# Substitutions in an antibody Fv against the KH-like domain of Der

The target is the KH-like domain of the GTPase Der from *Stenotrophomonas maltophilia*: KTFTTSEVNKALEVAYETNPPPTIRGHVSKLRYVHPAGANPPTFIVHGTRLKELQESYKRYLENFFRKRFKLIGTPVSFIFREGT

The starting binder is an antibody Fv: VH: QVQLQQSGPRLVRPSQTLSLTCAISGDSADLTTAIWSWIRQSPSRGLEWLGRTYYSEEWTNDYAVSVKSRITVNPDTSRNQFTLQLNSVTPEDTALYYCARRGLSLRSGEGPGIRYWGQGTLVTVSS VL: QSALTQPASVSGSPGQSITISCTGTSSVIRYINYLNWYQQHPDKAPKVLLYEASERASGVSSRFSGSKSGNTASLTISGLQAEDQADYHCSSRLNPRTWVFGGGTKLTVL

The two are predicted to dock like this:
């Protein structure tokens, strides 16, 4: 099962806007874009700023959102967060 | 570009249901890829966010506490539209009603906030 | 009683700087980093000016800037121009899933 960059970015956009990451000491983590990276397990690479500060609960929220959105219930999904320039 | 076109009655009697429709058109008119909202504006209360709908595995709604007991927002993917129903209206529900799509922070140059608005429908609630 | 409080009106002369405040109750203070500012001219829908308290939306002049301190967000318009005469609204999340607007501020350019 493969995913296009367009559909995964649309999913990230909805997930972020419906429930954005918590602010930590006045700073906001920003998710800039995502692309698919692998299939076993389905893997998504998220680029952005201040991503090391994301809480595990928020990462789990993203996993659950994508699992539901792409009908991967019962399948582990993997997110890799890369801080970019 | 997405365009939002509103329709519905401009006069509603007290205790009845206010019902408005927002039809979506344009290049990015897929309801499942965005967050759709209703907002109203009146001189006495200014702008009021009423609620939203969005798709994950199913359509999900969130509503402002002030109207939560009376409001329903319904998406209709087959007609590419979404509706507002507000039950048991009173004259205090008289307002200019907007449907809207939120901007998405990840889309280049767009950013969050309510970016795309319908033309507005002035609804008067009176006998 | 709105969870976001704005002055009802402010005025300024062309070329001056003016500031519009938006003060939240304790329930919205933790969401002040997601506060948006909107400009609304008569008979038109609001237009996003700033998001995340201080980030300018695409196409918005650098004359518009935003800041926050404690429970107060501020919109500053420098080099005031006649076309800046409009209503200005702040908006923030009341909780992760719902939003609220301030009462609005009418800016008059004299």

The site spans a helical face from Asn9 to Thr18, the following loop, a strand from Lys30 to Tyr33, and a helical patch around Phe65 and Arg69. Binder residues are marked HC (heavy chain) or LC (light chain), and unmarked residues are the target's. Numbering is sequential along each chain. All structures and binding effects are computed predictions, not measurements.

## 1. HC Ile35Val

HC Ile35, in CDR-H1, rests against target Glu17 and Thr18. True or false: HC Ile35Val is predicted to outperform the starting design.

True, and it becomes the running best. Valine only grazes Val14, Glu17 and Thr18, so its smaller size may let the helix settle more comfortably.

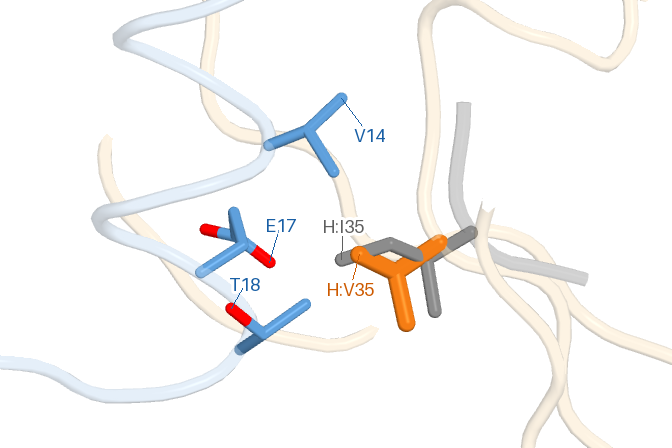
HC Ile35Val, with the old side chain gray, the new one orange, and target Val14, Glu17 and Thr18 blue. Only one of the repeated predictions is pictured each time, with dashes for its possible hydrogen bonds; some don't hold up in repeat predictions, and the text doesn't count them.

## 2. HC Leu104His and LC Asn33His

HC Leu104, in CDR-H3, contacts target Glu13, Tyr16 and Glu17, while LC Asn33, in CDR-L1, meets Thr23 and Val28. Is predicted binding worse with histidine at both positions?

No, it is about equivalent, and the running best stays. The histidines keep only Glu13 and Val28, respectively. A new salt bridge from LC Arg93 to Glu17 may offset the lost packing.

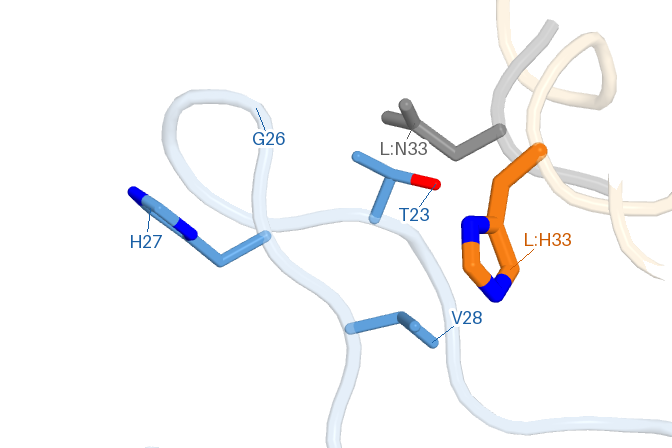
LC Asn33His beside target Thr23 and Val28.

## 3. HC Leu104Lys and LC Asn33His

The same residues, facing the target's helix and loop, now become lysine and histidine. Could this boost affinity?

No, predicted binding stays about level, and neither substitution is kept. Their contacts again narrow to Glu13 and Val28. Compensation may come from new backbone hydrogen bonds by HC Ser105 and LC Arg30, and from LC Tyr31 meeting Pro22.

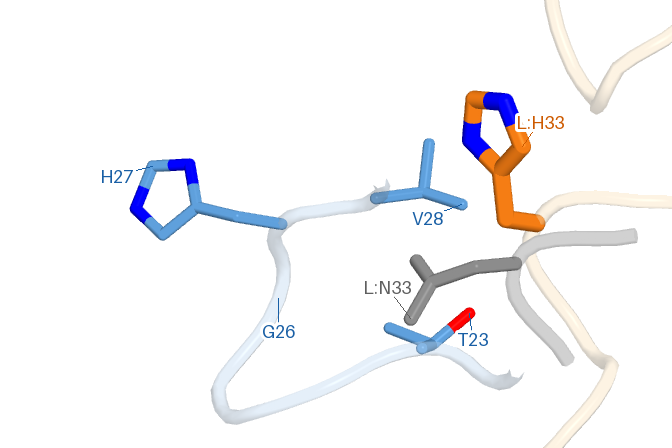
LC Asn33His with target Thr23, Gly26, His27 and Val28.

## 4. HC Thr33Ser

HC Thr33, in CDR-H1, lies against target Lys10. True or false: HC Thr33Ser is expected to outperform the running best.

False, the two roughly tie, and threonine stays. Serine still reaches Lys10, suggesting that the methyl group matters little.

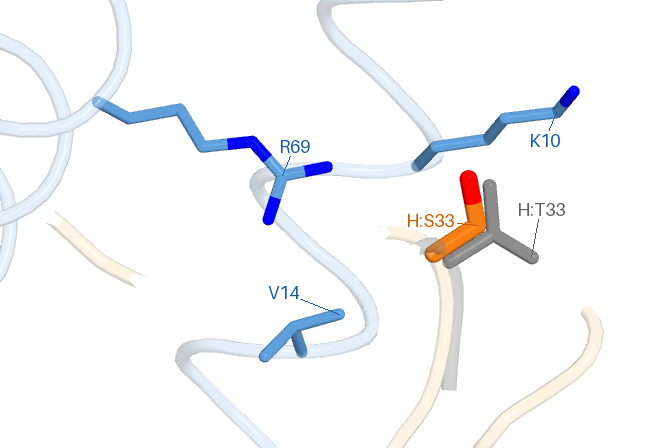
HC Thr33Ser near target Lys10, Val14 and Arg69.

## 5. HC Ser56Asn and LC Arg93Leu

HC Ser56, in CDR-H2, touches target Phe65. LC Arg93, in CDR-L3, contacts Pro20 and hydrogen-bonds to the backbone of Glu17 and Thr18. Is the variant with asparagine and leucine worse at binding?

No, it is predicted to be better, and both substitutions carry forward. Asparagine adds a hydrogen bond to the Phe65 backbone and contact with Arg69. Leucine gives up arginine's hydrogen bonds but keeps Pro20, a suitably nonpolar partner. Either change, or both, could explain the gain.

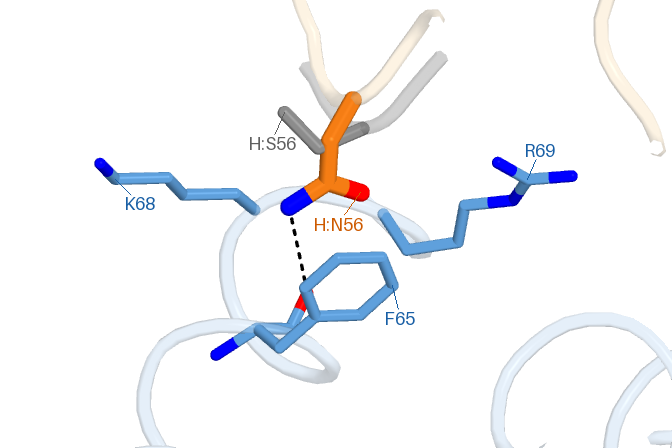
HC Ser56Asn beside target Phe65, Lys68 and Arg69.

## 6. HC Tyr54Arg and HC Tyr55Leu

In CDR-H2, HC Tyr54 covers target Val14 and Thr18, and the HC Tyr55 backbone hydrogen-bonds to Arg69. Could arginine and leucine here boost affinity?

No, predicted binding is far worse, and both tyrosines stay. The binder cannot be placed reliably, so its new contacts are unknown. A charge facing nonpolar Val14 may be costly, but the two effects cannot be separated.

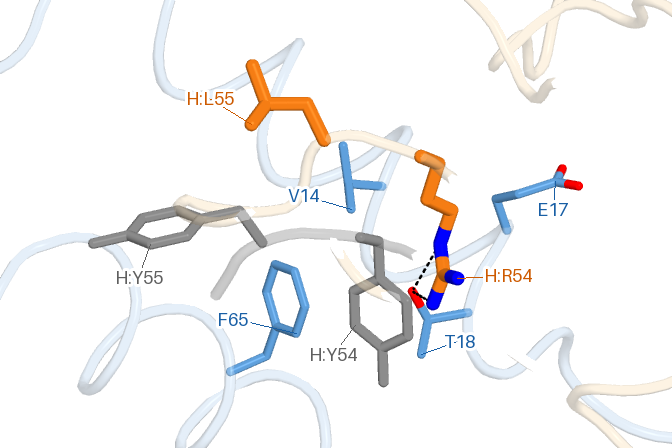
HC Tyr54Arg and HC Tyr55Leu with target Val14, Thr18 and Phe65.

## 7. LC Tyr34Ile

LC Tyr34, in CDR-L1, nestles against target Pro20, Pro21 and Val28 and hydrogen-bonds to the Pro21 backbone. True or false: LC Tyr34Ile is predicted to outperform the running best.

False, it underperforms and is dropped. Isoleucine retains only Pro20, probably because it lacks tyrosine's reach and hydroxyl. Elsewhere, Glu17 trades its salt bridge with HC Arg102 for a bond to the HC Leu104 backbone.

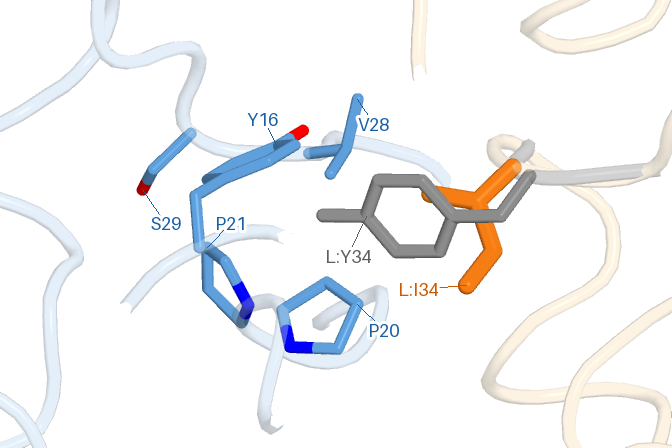
LC Tyr34Ile near target Pro20, Pro21 and Val28.

## 8. HC Leu106Ile

HC Leu106, in CDR-H3, sits among target Leu12, Glu13, Tyr16, Leu31 and Arg32, its backbone hydrogen-bonded to Glu13. Is the isoleucine variant worse at binding?

Yes, it is predicted to be worse, so leucine stays. The contacts are unchanged and do not explain the loss. Branching nearer the backbone may fit less well between helix and strand.

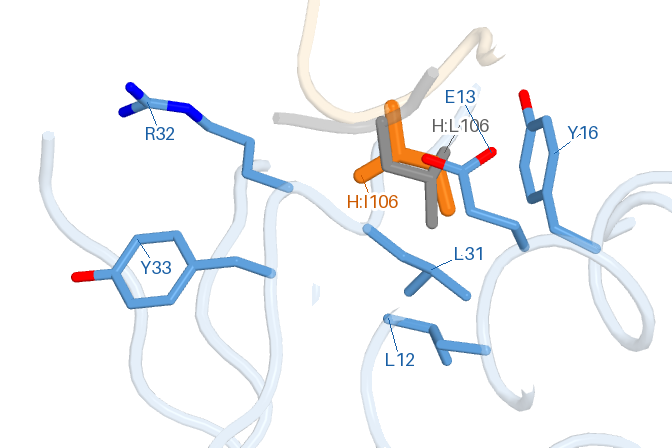
HC Leu106Ile among target Leu12, Tyr16 and Leu31.

## 9. HC Leu106Asn and HC Gly109Met

HC Leu106 occupies that same pocket, while HC Gly109, further along CDR-H3, just brushes target Arg32. Could asparagine and methionine boost affinity?

No, modelled binding falls sharply, and neither is kept. Asparagine holds only Arg32 and the backbone bond to Glu13, methionine finds no stable partner, and HC Leu104 loses Tyr16 and Glu17. A polar amide probably suits the pocket poorly, though methionine may share the blame.

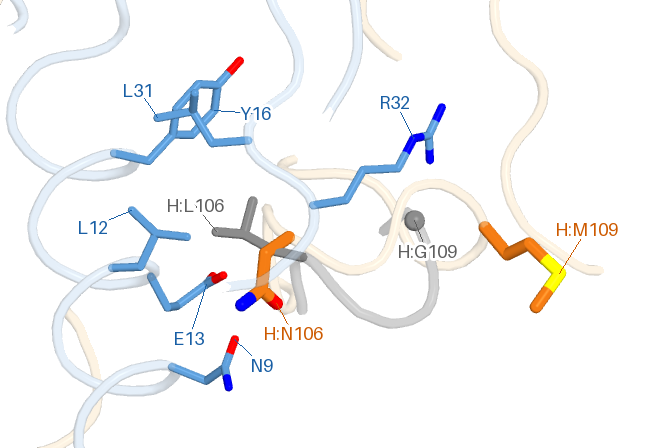
HC Leu106Asn and HC Gly109Met with target Leu12, Glu13 and Arg32.

## 10. HC Ser105Arg

HC Ser105, in CDR-H3, makes only glancing contact with target Glu13. True or false: HC Ser105Arg is expected to outperform the running best.

False, it underperforms, and serine stays. The arginine residue reaches Tyr16 and forms hydrogen bonds with Glu13 and the Leu31 backbone. However, HC Leu104 loses Tyr16 and Glu17, and HC Leu106 loses Leu12, suggesting that the added bulk displaces its neighbours.

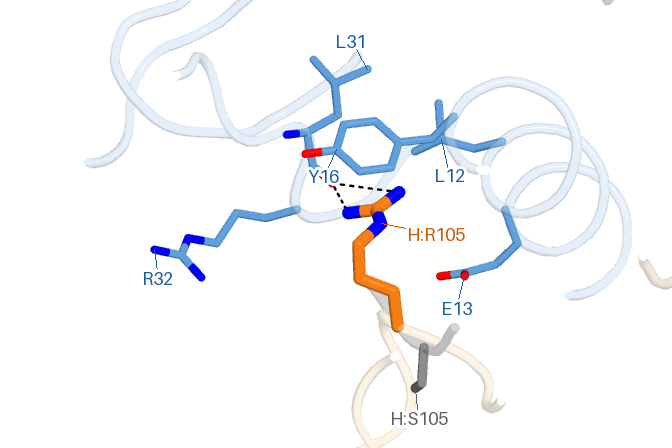
HC Ser105Arg beside target Glu13, Tyr16 and Leu31.

## 11. HC Arg107Tyr

HC Arg107, in CDR-H3, hydrogen-bonds backbone to backbone with target Arg32. Is the tyrosine variant worse at binding?

Yes, its computed binding is weaker, and arginine stays. Tyrosine leans on Asn9 and its backbone bonds to Glu13 instead, while HC Leu104 loses Tyr16 and Glu17. The loop may shift, and losing a positive charge near Glu13 may also hurt.

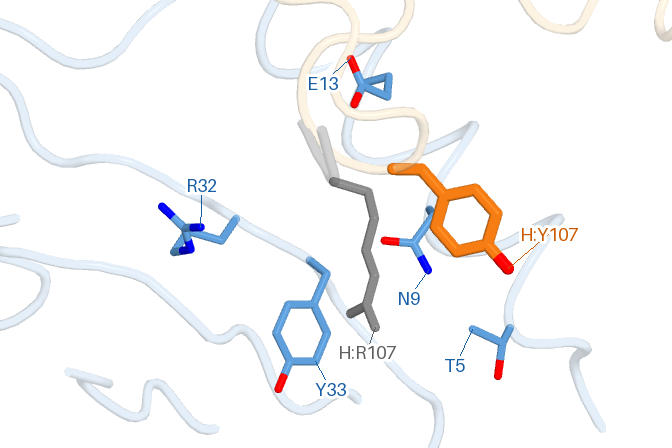
HC Arg107Tyr near target Asn9, Glu13 and Arg32.

## 12. HC Arg102Gly

HC Arg102, in CDR-H3, lies against target Glu17 and forms a salt bridge with it. Could HC Arg102Gly boost affinity?

Yes, predicted binding improves greatly, making this the running best. Glycine hardly contacts Glu17, but the backbones of HC Gly103 and HC Leu104 now hydrogen-bond to it. HC Leu106 gains Asn9 and loses Leu31. Removing the side chain plausibly lets the loop close around the carboxylate, outweighing the lost salt bridge.

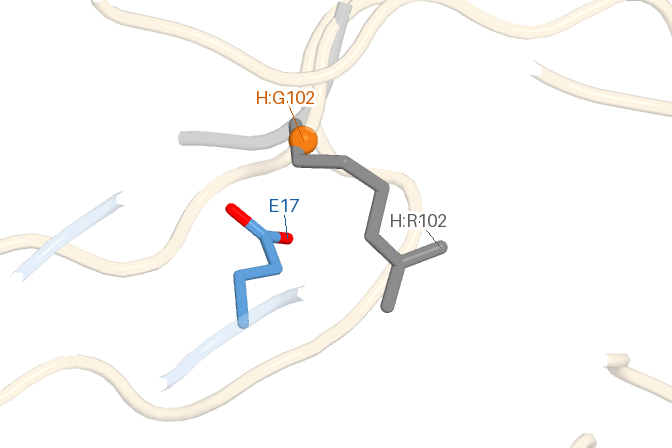
HC Arg102Gly beside target Glu17.

## 13. HC Tyr54His

HC Tyr54 rests on target Val14 and Thr18. True or false: HC Tyr54His is predicted to outperform the running best.

False, they roughly tie, and tyrosine stays. Histidine covers the same residues, so a smaller aromatic ring seems sufficient.

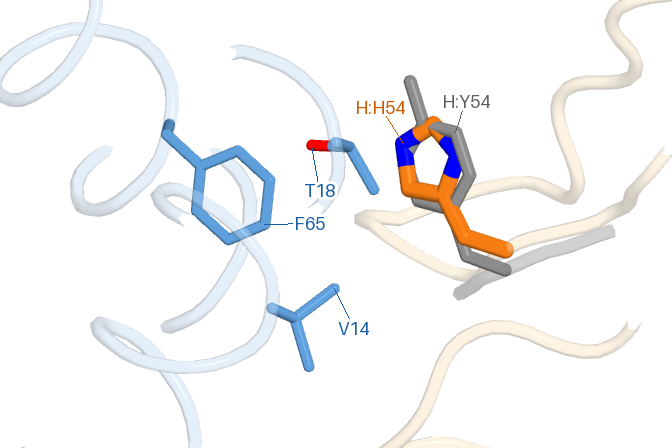
HC Tyr54His with target Val14, Thr18 and Phe65.

## 14. HC Glu57Asp

HC Glu57, in CDR-H2, contacts target Lys68. Is the aspartate variant worse at binding?

No, it is predicted to be about equivalent, and glutamate stays. Aspartate keeps Lys68 and adds a salt bridge to Lys71, which may be worth little in competition with water.

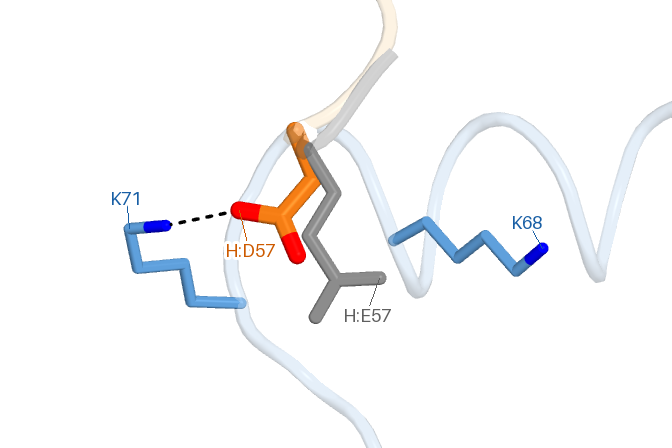
HC Glu57Asp near target Lys68 and Lys71.

## 15. LC Glu52Leu

LC Glu52, in CDR-L2, forms a salt bridge with target Lys30. Could LC Glu52Leu boost affinity?

No, it is expected to reduce binding and is dropped. Leucine only skims Lys30, and the backbone bonds from HC Gly103 and HC Leu104 to Glu17 disappear. New contacts elsewhere, with Thr23, Leu31 and Arg32, apparently cannot make up for these losses.

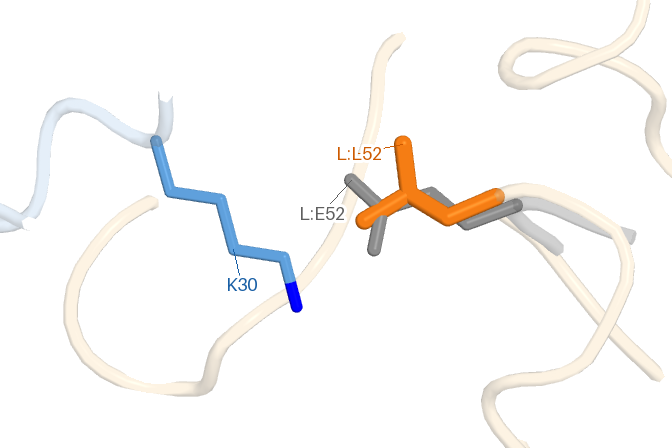
LC Glu52Leu beside target Lys30.

## 16. HC Leu106Asp

HC Leu106 now contacts target Asn9, Leu12, Glu13, Tyr16 and Arg32. True or false: HC Leu106Asp is predicted to outperform the running best.

False, it falls far short, and leucine stays. Aspartate leaves the pocket and merely grazes Lys30 and Arg32, while HC Gly109 loses Lys30 and HC Pro112 loses Pro20. Burying a negative charge beside Glu13 is probably too costly.

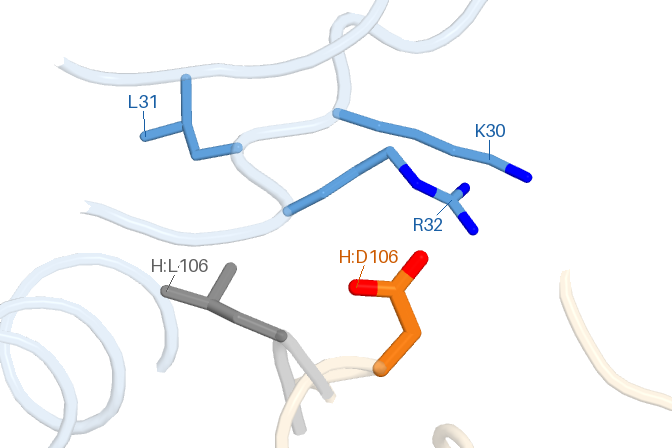
HC Leu106Asp near target Lys30, Leu31 and Arg32, with the old binder laid onto the new pose.

## The overall best

The best design is variant 12, which carries HC Ile35Val, HC Ser56Asn, HC Arg102Gly and LC Arg93Leu. It has a confidently modelled interface and is predicted to bind far better than the start.

Its sequence is: VH: QVQLQQSGPRLVRPSQTLSLTCAISGDSADLTTAVWSWIRQSPSRGLEWLGRTYYNEEWTNDYAVSVKSRITVNPDTSRNQFTLQLNSVTPEDTALYYCARGGLSLRSGEGPGIRYWGQGTLVTVSS VL: QSALTQPASVSGSPGQSITISCTGTSSVIRYINYLNWYQQHPDKAPKVLLYEASERASGVSSRFSGSKSGNTASLTISGLQAEDQADYHCSSLLNPRTWVFGGGTKLTVL

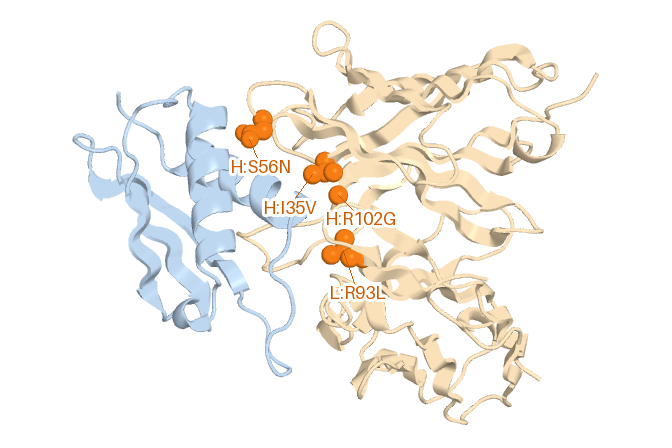
The final complex, with the target pale blue, the binder pale orange and side chains that differ from the start as orange spheres.

## What this target wants

In CDR-H3, the predictions favor leucine at HC 106 between helix and strand, and glycine at HC 102, which appears to let the neighbouring backbone engage target Glu17. They prefer a small serine at HC 105 and arginine at HC 107.

Around that loop, they favor tyrosine at LC 34 against the target's prolines, an acid at LC 52 facing Lys30, compact valine at HC 35, and probably an aromatic ring at HC 54. Asparagine at HC 56 and leucine at LC 93 are favored as a pair. HC 33 and HC 57 tolerate conservative changes, and HC 104 and LC 33 tolerate the paired changes tried.

The predictions argue against a negative charge, altered branching and probably polar groups at HC 106, and against aliphatic replacements at LC 34 or LC 52. They also disfavor bulky arginine at HC 102 or HC 105, where its own contacts seem to come at its neighbours' expense.